# A two-helix minibinder against a bacterial YceI-like protein

The target was a bacterial protein with a lipid/polyisoprenoid-binding YceI-like domain. Its site lay mostly on β-strands, with a hydrophobic patch bordered by polar and acidic residues.

Target sequence: MKKLFTLLMFVSLVSCNMNSNKTEDTNDATITAADATYNIKLDESSLVWSGREVSTSSHYGTINFTSGQFEIADGLISQGEFLVDMTSINVQDMTGGSKERLEGHLRSDDFFSVESFPTAHLYISSSEVISNGKWMVNGFLTIKDISHPVLFEMANTKDGWNANLVFDRSKYNVKFRSGTFFENLGDKLIYDDIELKINLKTS

Starting binder, 71 residues: QKKRERVLKRYRRALKQYKVFLKDYKEFMKEVKRSGGMNPRAKRQLKQYKKMFEFYKRVFKRLKEKLKELQ

Predicted complex (target, then binder):
């Protein structure tokens, strides 16, 4: 009967090597996180955007979260939802009239049309473990009511959860000085890739 | 059995998400054709799509293996 050979060789593994993958608290960049629902602390979390013109100028600033939460189940980031207040776009590399003009363009129908689309949204759909405390996350980013898949790394550290996400604004119909929509922009072209640097404090 | 049901639910969700991803990829390839081919921006985007294809491949492999373990 086949059963008696089944017992065999479960070569156990104990190679315990899996146990040795557990790192010390101070293993630097990333740390594990328990299965739970994590709610972000709005006042302590940040979303920093940056964009670049062909003329080598960079612009950066912040946008505020309205809410955010994600769940870890069976060691995976399994769900998540983040809402962003697009009316809170805040330019930080300029002051005075220049700041006001750029913020005006970003809020206008040239860019994000925030009066019509005051909220952007990220769903987390699924993830896989890259290493201890670090996941590759798949989700869907919605801006101006247009949704596209995104893939980004998310890591837990002593300083909170970090993620860096790049999106192509032209896929979201954000046209101002975009080489995708206009020709002959020269030095006034603004690159379509927008970088988001995110730090989340959670409870 | 509750654990197996959770894994099945994740598998079905991953399939639905993969279909949405494929639709997005098809639109990207149509855009490449309209733009006259693979320019540097399209190459960067294609690299991201390749990462997403590999991601889904690994997700399906893992979920299938987990379902076998939970029989």
């Amino acid at each position: 009967m086949k059963k008696l050979f089944t017992l065999l060789m479960f070569v156990s593994l104990v190679s315990c090597n899996m146990n040795s993958n557990k790192t010390e608290d101070t293993n630097d960049a990333t740390i594990t996180a328990a299965d739970a629902t994590y709610n972000i602390k709005l006042d302590e979390s940040s979303l920093v955007w940056s964009g670049r013109e062909v003329s080598t100028s960079s612009h950066y600033g912040t946008i505020n979260f309205t809410s955010g939460q994600f769940e870890i189940a069976d060691g995976l980031i399994s769900q998540g939802e983040f809402l962003v207040d697009m009316t809170s776009i805040n330019v930080q590399d300029m002051t005075g009239g220049s700041k006001e003009r750029l913020e005006g363009h970003l809020r206008s129908d040239d860019f994000f049309s925030v009066e019509s689309f005051p909220t952007a949204h990220l769903y987390i759909s699924s993830s896989e473990v890259i290493s201890n405390g670090k996941w590759m996350v798949n989700g869907f980013l919605t801006i101006k009511d247009i949704s596209h898949p995104v893939l980004f790394e998310m890591a837990n550290t002593k300083d909170g959860w970090n993620a860096n996400l790049v999106f192509d604004r032209s896929k979201y119909n954000v046209k101002f000085r975009s080489g995708t929509f206009f020709e002959n922009l020269g030095d006034k072209l603004i690159y379509d890739d927008i970088e988001l640097k995110i730090n989340l404090k959670t409870s | 059995q509750k654990k197996r049901e959770r894994v099945l639910k994740r598998y079905r969700r991953a399939l639905k998400q993969y279909k949405v991803f494929l639709k997005d990829y098809k639109e990207f390839m149509k855009e490449v054709k309209r733009s006259g081919g693979m320019n540097p921006r399209a190459k960067r985007q294609l690299k991201q799509y390749k990462k997403m294809f590999e991601f889904y491949k690994r997700v399906f492999k893992r979920l299938k293996e987990k379902l076998k373990e939970l029989q």

Initially, binder helix 1 placed V20 against target F140, while helix 2 set M52 and F55 around target L151. Binder arginines formed salt bridges with target D74, E128, D168 and D192.

All structures were computed and all outcomes inferred from those predictions, not measured. Each design was made from and compared with the template, the best sequence up to that point.

## 1. K3→I + R13→Y

The K3→I + R13→Y design was predicted to bind more weakly. Position 3 had no steady target contact either way, while Y13 rested on target S125, which R13 had only grazed. Binder R10 and R58 lost packing against the target, but neither mutation could be singled out.

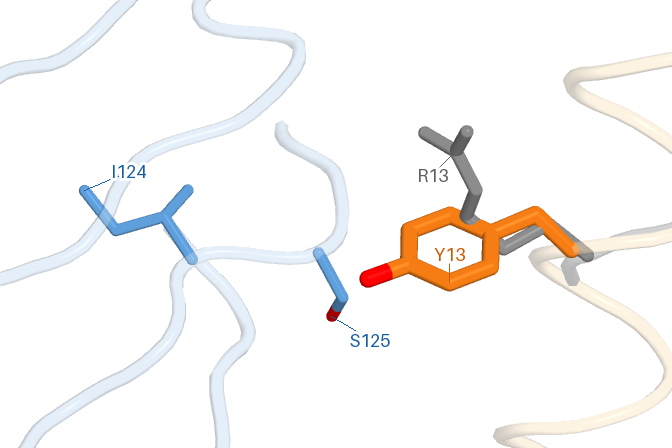
R13→Y by target I124 and S125, with the old binder overlaid on the new pose (old side chain gray, new orange, target blue). Dashes in these pictures mark polar contacts in a single prediction; the discussion ignores those that don't recur across predictions.

## 2. K51→Y + R58→I

With K51→Y + R58→I, predicted binding was far weaker. K51 had brushed target L151, and R58 had formed a salt bridge with target E128. Isoleucine cannot make that bridge, but the variant could not be placed reliably, leaving the cause uncertain.

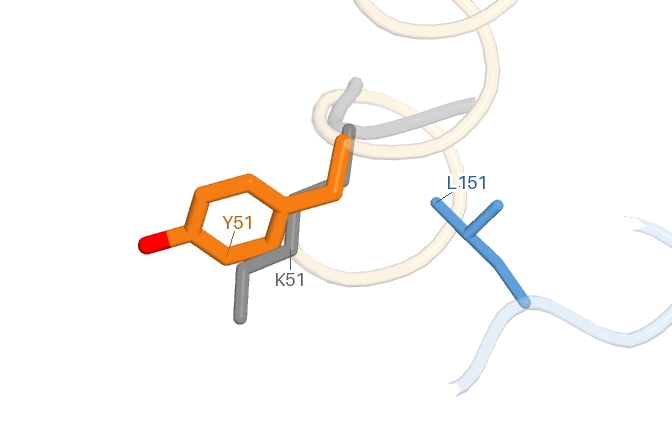
K51→Y near target L151, overlaid on the template's pose.

## 3. R6→K + R10→N

R6→K + R10→N left predicted binding about the same. K6 kept the salt bridge to target D74, whereas N10 lost that contact. One positive partner may have been enough for D74, although contacts also changed around target E128. The template stayed.

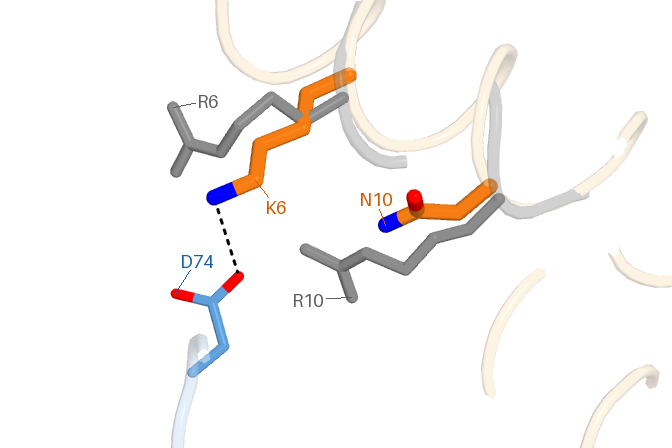
R6→K and R10→N by target D74, with the old binder superimposed.

## 4. Q45→N

Q45→N alone was predicted to bind far more tightly and became the template. Both amides hydrogen-bonded to target D168, so the contacts did not explain the size of the gain. Asparagine is one methylene shorter and may have made the bond with better geometry or less loss of flexibility.

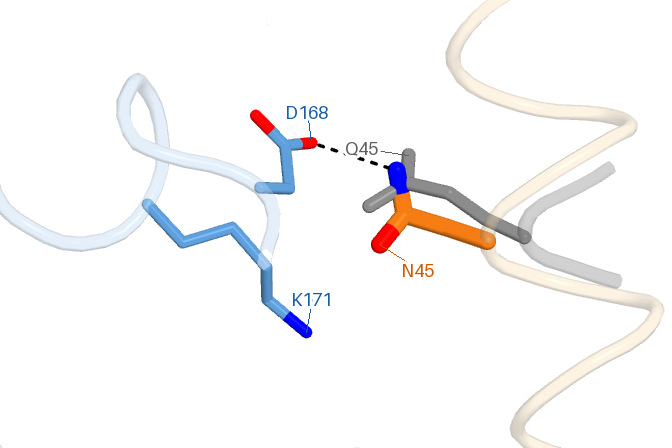
Q45→N with target D168 and K171.

## 5. R13→T + R62→F

Weaker binding was predicted for R13→T + R62→F. The arginines had hydrogen-bonded to the target backbone at S78 and S127, respectively. T13 only skimmed target S125, F62 found no steady partner, and the pose shifted, suggesting that long hydrogen-bond donors helped position the binder.

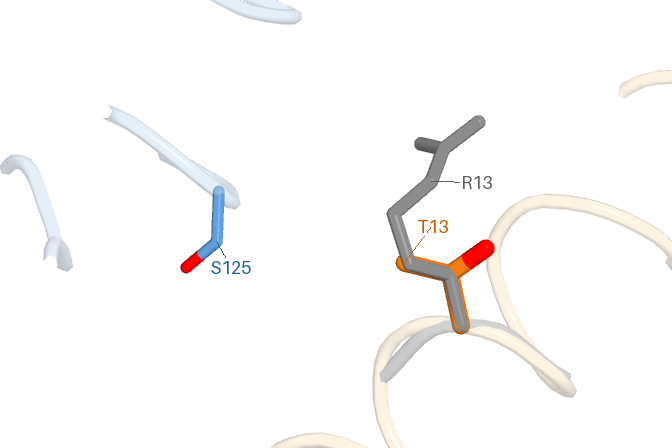
R13→T near target S125, with the old binder superimposed.

## 6. K47→E

K47→E made little difference to predicted binding and was not kept. Neither side chain engaged the target steadily, which probably explains why reversing the charge was tolerated.

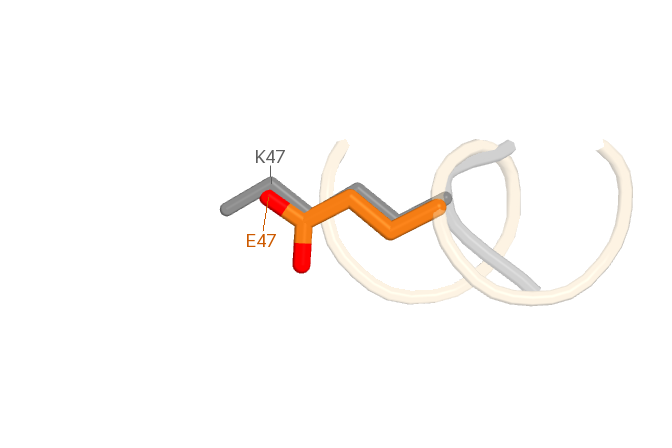
K47→E, with no target residue close enough to draw.

## 7. F53→Y + F55→Y

The pair F53→Y + F55→Y was predicted to bind much more weakly. F53 had lacked steady target contacts, while F55 had lain across target S126, S127, E128, M136, N138 and L151. No dependable pose emerged, and either added hydroxyl, or both, could have been responsible.

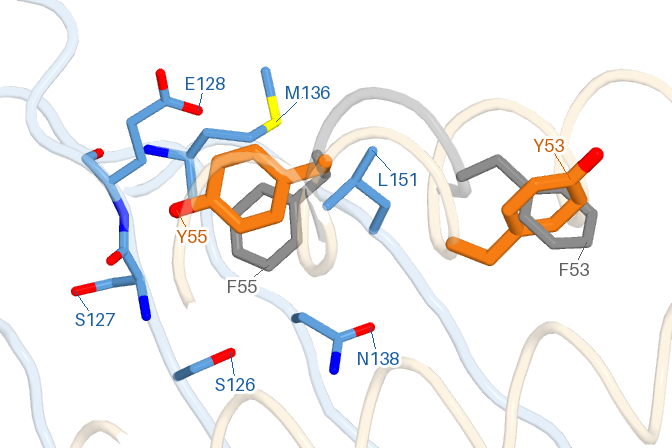
F53→Y and F55→Y overlaid on the template's pose, with target S126, M136 and L151.

## 8. F28→I

For F28→I, the prediction was far weaker binding. F28, in helix 1, had only lightly touched target K171; I28 had no steady contact, and binder R41 lost its hydrogen bond to target T180. These modest changes hardly explained the drop. The ring may have supported the binder's own fold.

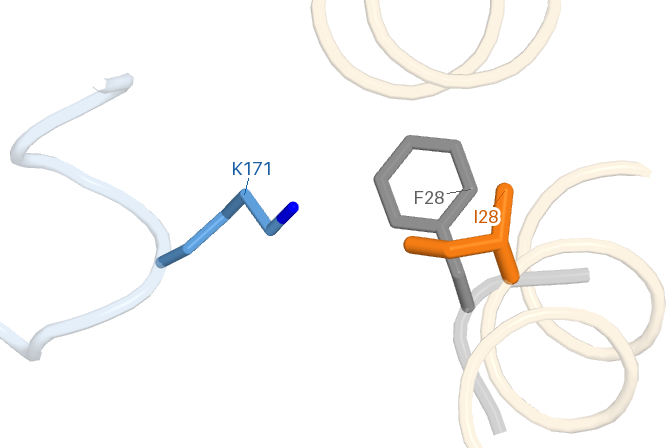
F28→I near target K171.

## 9. S35→R + F53→Y

S35→R + F53→Y was predicted to bind far more weakly. Unlike serine, R35 reached target T180 and hydrogen-bonded to its backbone, but binder F21 and R58 lost packing on target P149 and E128. Y53 made no steady target contact. Its presence here and in design 7 suggested that its hydroxyl disturbed the binder internally.

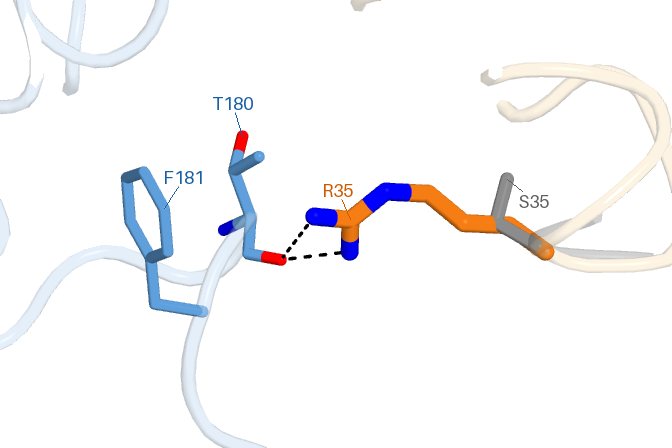
S35→R by target T180 and F181, with the old binder superimposed.

## 10. Q48→R + F55→Y

Tighter binding was predicted for Q48→R + F55→Y, and both mutations joined N45 in the template. Q48 had lacked a steady partner; R48 formed a salt bridge with target D193. Y55 retained most of the phenylalanine's packing and added hydrogen bonds to target S126 and the S127 backbone. Either mutation could have driven the gain, and F53→Y now looked the likelier problem in design 7.

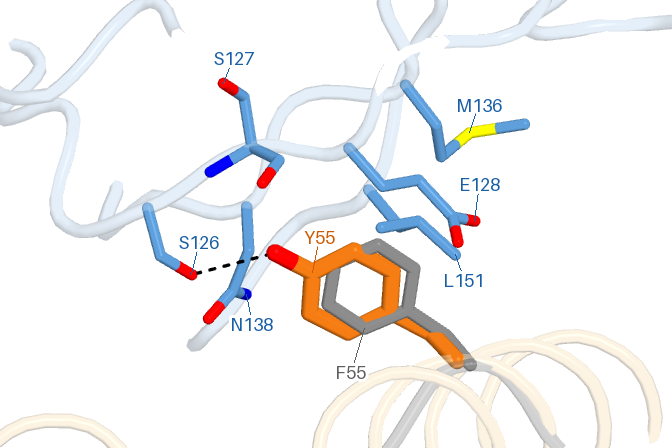
F55→Y among target S126, S127, M136 and L151, with the old binder superimposed.

## 11. L46→Q + K51→Y

Predicted binding weakened sharply with L46→Q + K51→Y. L46 had made no steady target contact, K51 had merely grazed target M18 and L151, and the variant had no reliable pose. K51→Y, shared with design 2, was the natural suspect, though it was not tested alone.

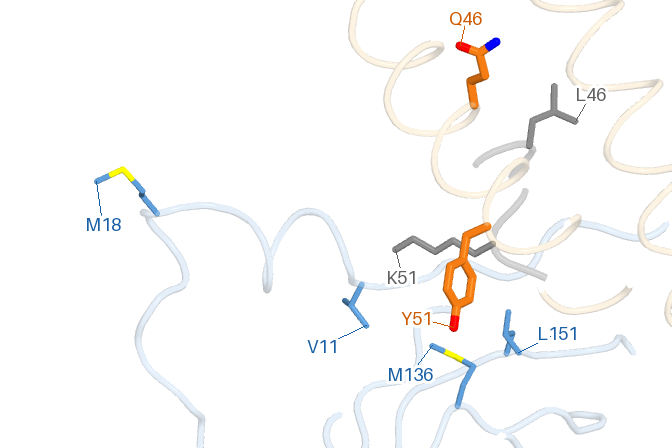
L46→Q and K51→Y with target V11, M18, M136 and L151.

## 12. R13→K + Q17→D

The R13→K + Q17→D design was predicted to bind more tightly and became the template. K13 kept the packing and backbone hydrogen bond at target S125 but gave up the bond to target S78. Where Q17 had simply leaned on S125, D17 hydrogen-bonded to it and contacted target F140. The smaller pair may have fitted these strands better, though their contributions could not be separated.

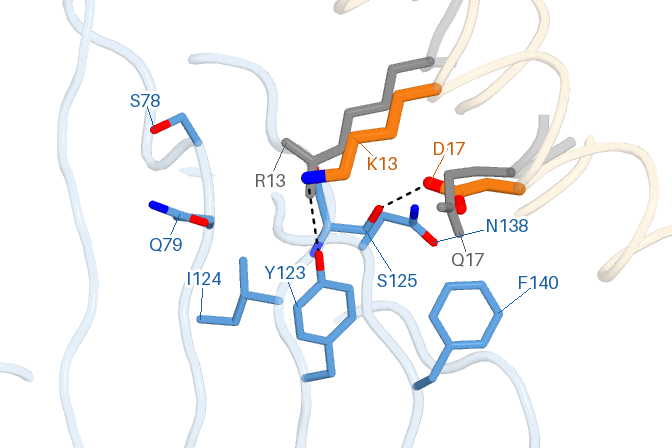
R13→K and Q17→D around target S78, S125 and F140.

## 13. S35→R + L46→Y

With S35→R + L46→Y, predicted binding hardly moved, and the template stood. R35 again gained a backbone hydrogen bond to target T180, while position 46 still had no steady partner. An extra contact need not bring a gain. Tolerance of R35 also pointed further toward F53→Y in design 9.

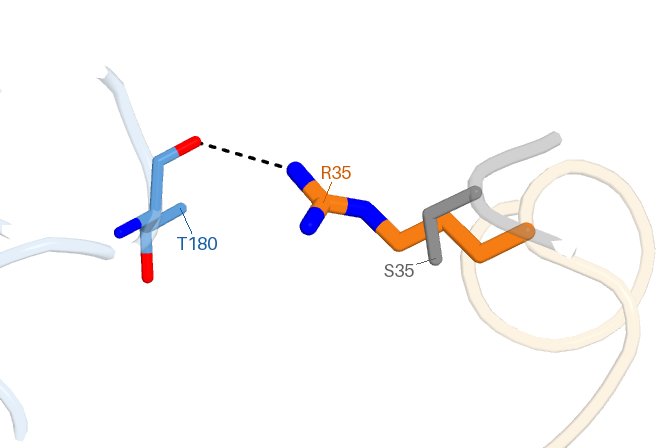
S35→R beside target T180.

## 14. L46→Y

On its own, L46→Y was predicted to bind about as tightly as the template and was not adopted. Neither residue held a target contact. Design 13 therefore probably combined two neutral mutations rather than two opposing effects.

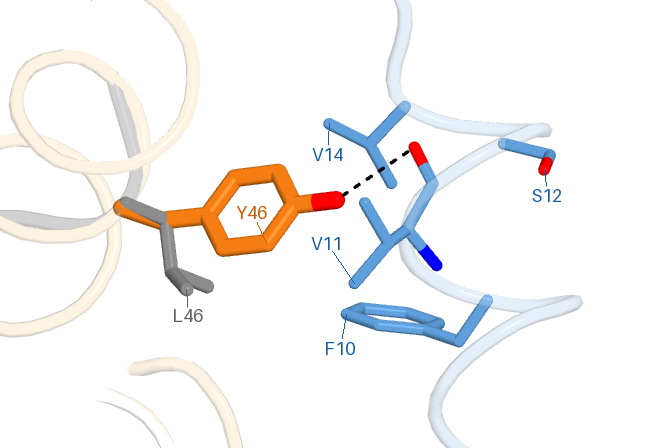
L46→Y near target F10, V11, S12 and V14, with the old binder superimposed.

## 15. L46→Y + K50→M

No clear change in binding was predicted for L46→Y + K50→M, so neither was retained. Both helix 2 positions lacked steady target contacts before and after, consistent with their tolerance.

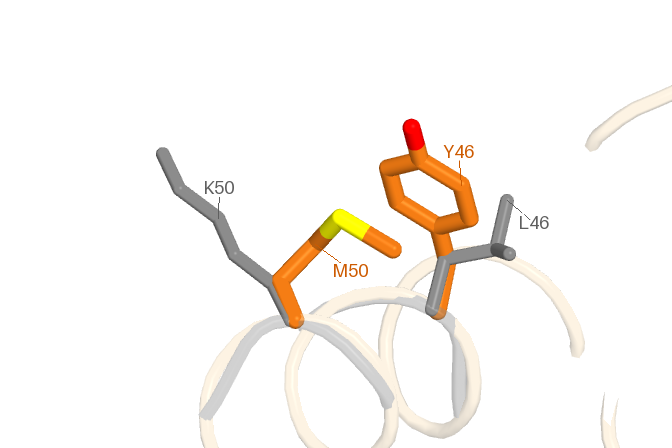
L46→Y and K50→M, with no target residue close enough to draw.

## 16. R44→E

R44→E left predicted binding essentially unchanged and was not carried forward. A salt bridge to target D193 gave way to neighboring negative charges. Binder R41, however, left target S170 and T180 and paired with D193, perhaps offsetting the loss.

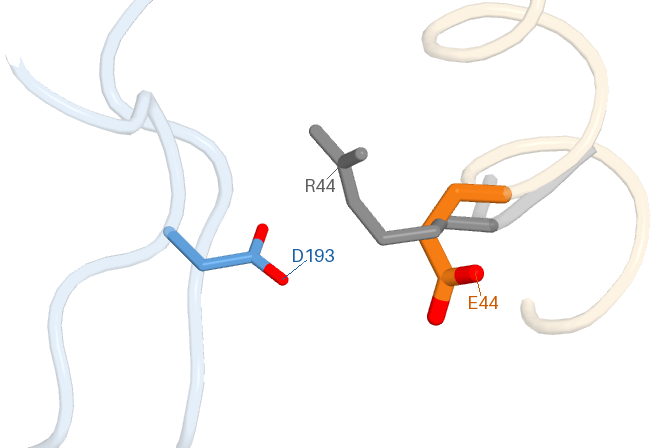
R44→E next to target D193.

## 17. D17→W + R44→Y

Much weaker binding was predicted for D17→W + R44→Y. W17 lay against target S125 and F140 without the aspartate's hydrogen bond, and Y44 touched target D193 without a salt bridge. Binder K13 also lost its bond to the S125 backbone. Since position 44 had tolerated glutamate, the bulky tryptophan was the likelier cause, though unproven.

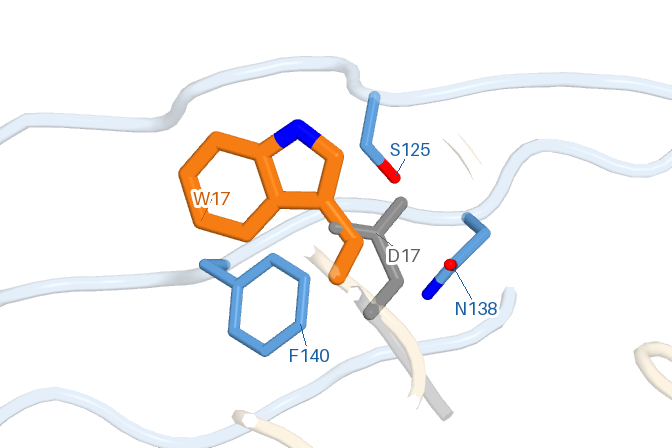
D17→W by target S125, N138 and F140.

## The final design and what the target favors

Design 12 was the best overall, carrying R13→K + Q17→D + Q45→N + Q48→R + F55→Y. Its interface was confidently modelled, and it was predicted to bind far more tightly than the start.

Final sequence: QKKRERVLKRYRKALKDYKVFLKDYKEFMKEVKRSGGMNPRAKRNLKRYKKMFEYYKRVFKRLKEKLKELQ

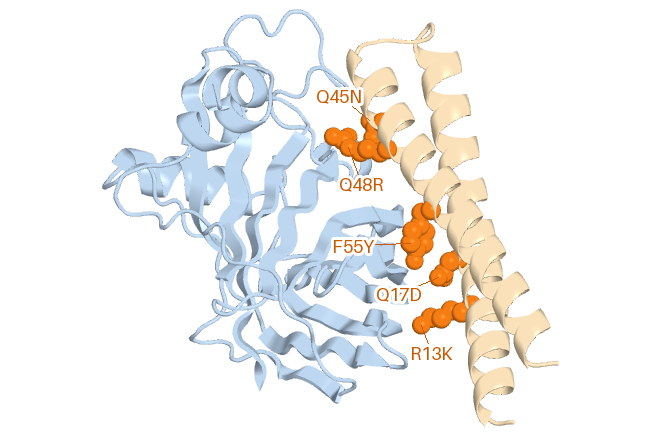
The final complex, with the target pale blue, the binder pale orange and side chains changed from the start as orange spheres.

The predictions favor a hydrophobic center, with binder V20 on target F140 and binder M52 on target P149, V150 and L151, surrounded by well-fitted polar groups. The clearest preference is for a short amide, N45, facing target D168. Binder K13 and D17 at target S125 were favored as a pair. So were R48, at target D193, and Y55, combining aromatic packing with hydrogen bonds to target S126 and S127. Binder D24, Y49 and Y56 supplied further hydrogen bonds but were never varied.

Positive side chains at binder positions 6, 10, 41, 44, 58 and 62 complemented the acidic border, although R10 and R44 each appeared replaceable. The predictions favor keeping binder F28, K51 and F53 despite their scant target contact. They argue against isoleucine at 28 and, from paired mutations only, against tyrosine at 51 or 53, tyrosine or threonine at 13, and tryptophan at 17.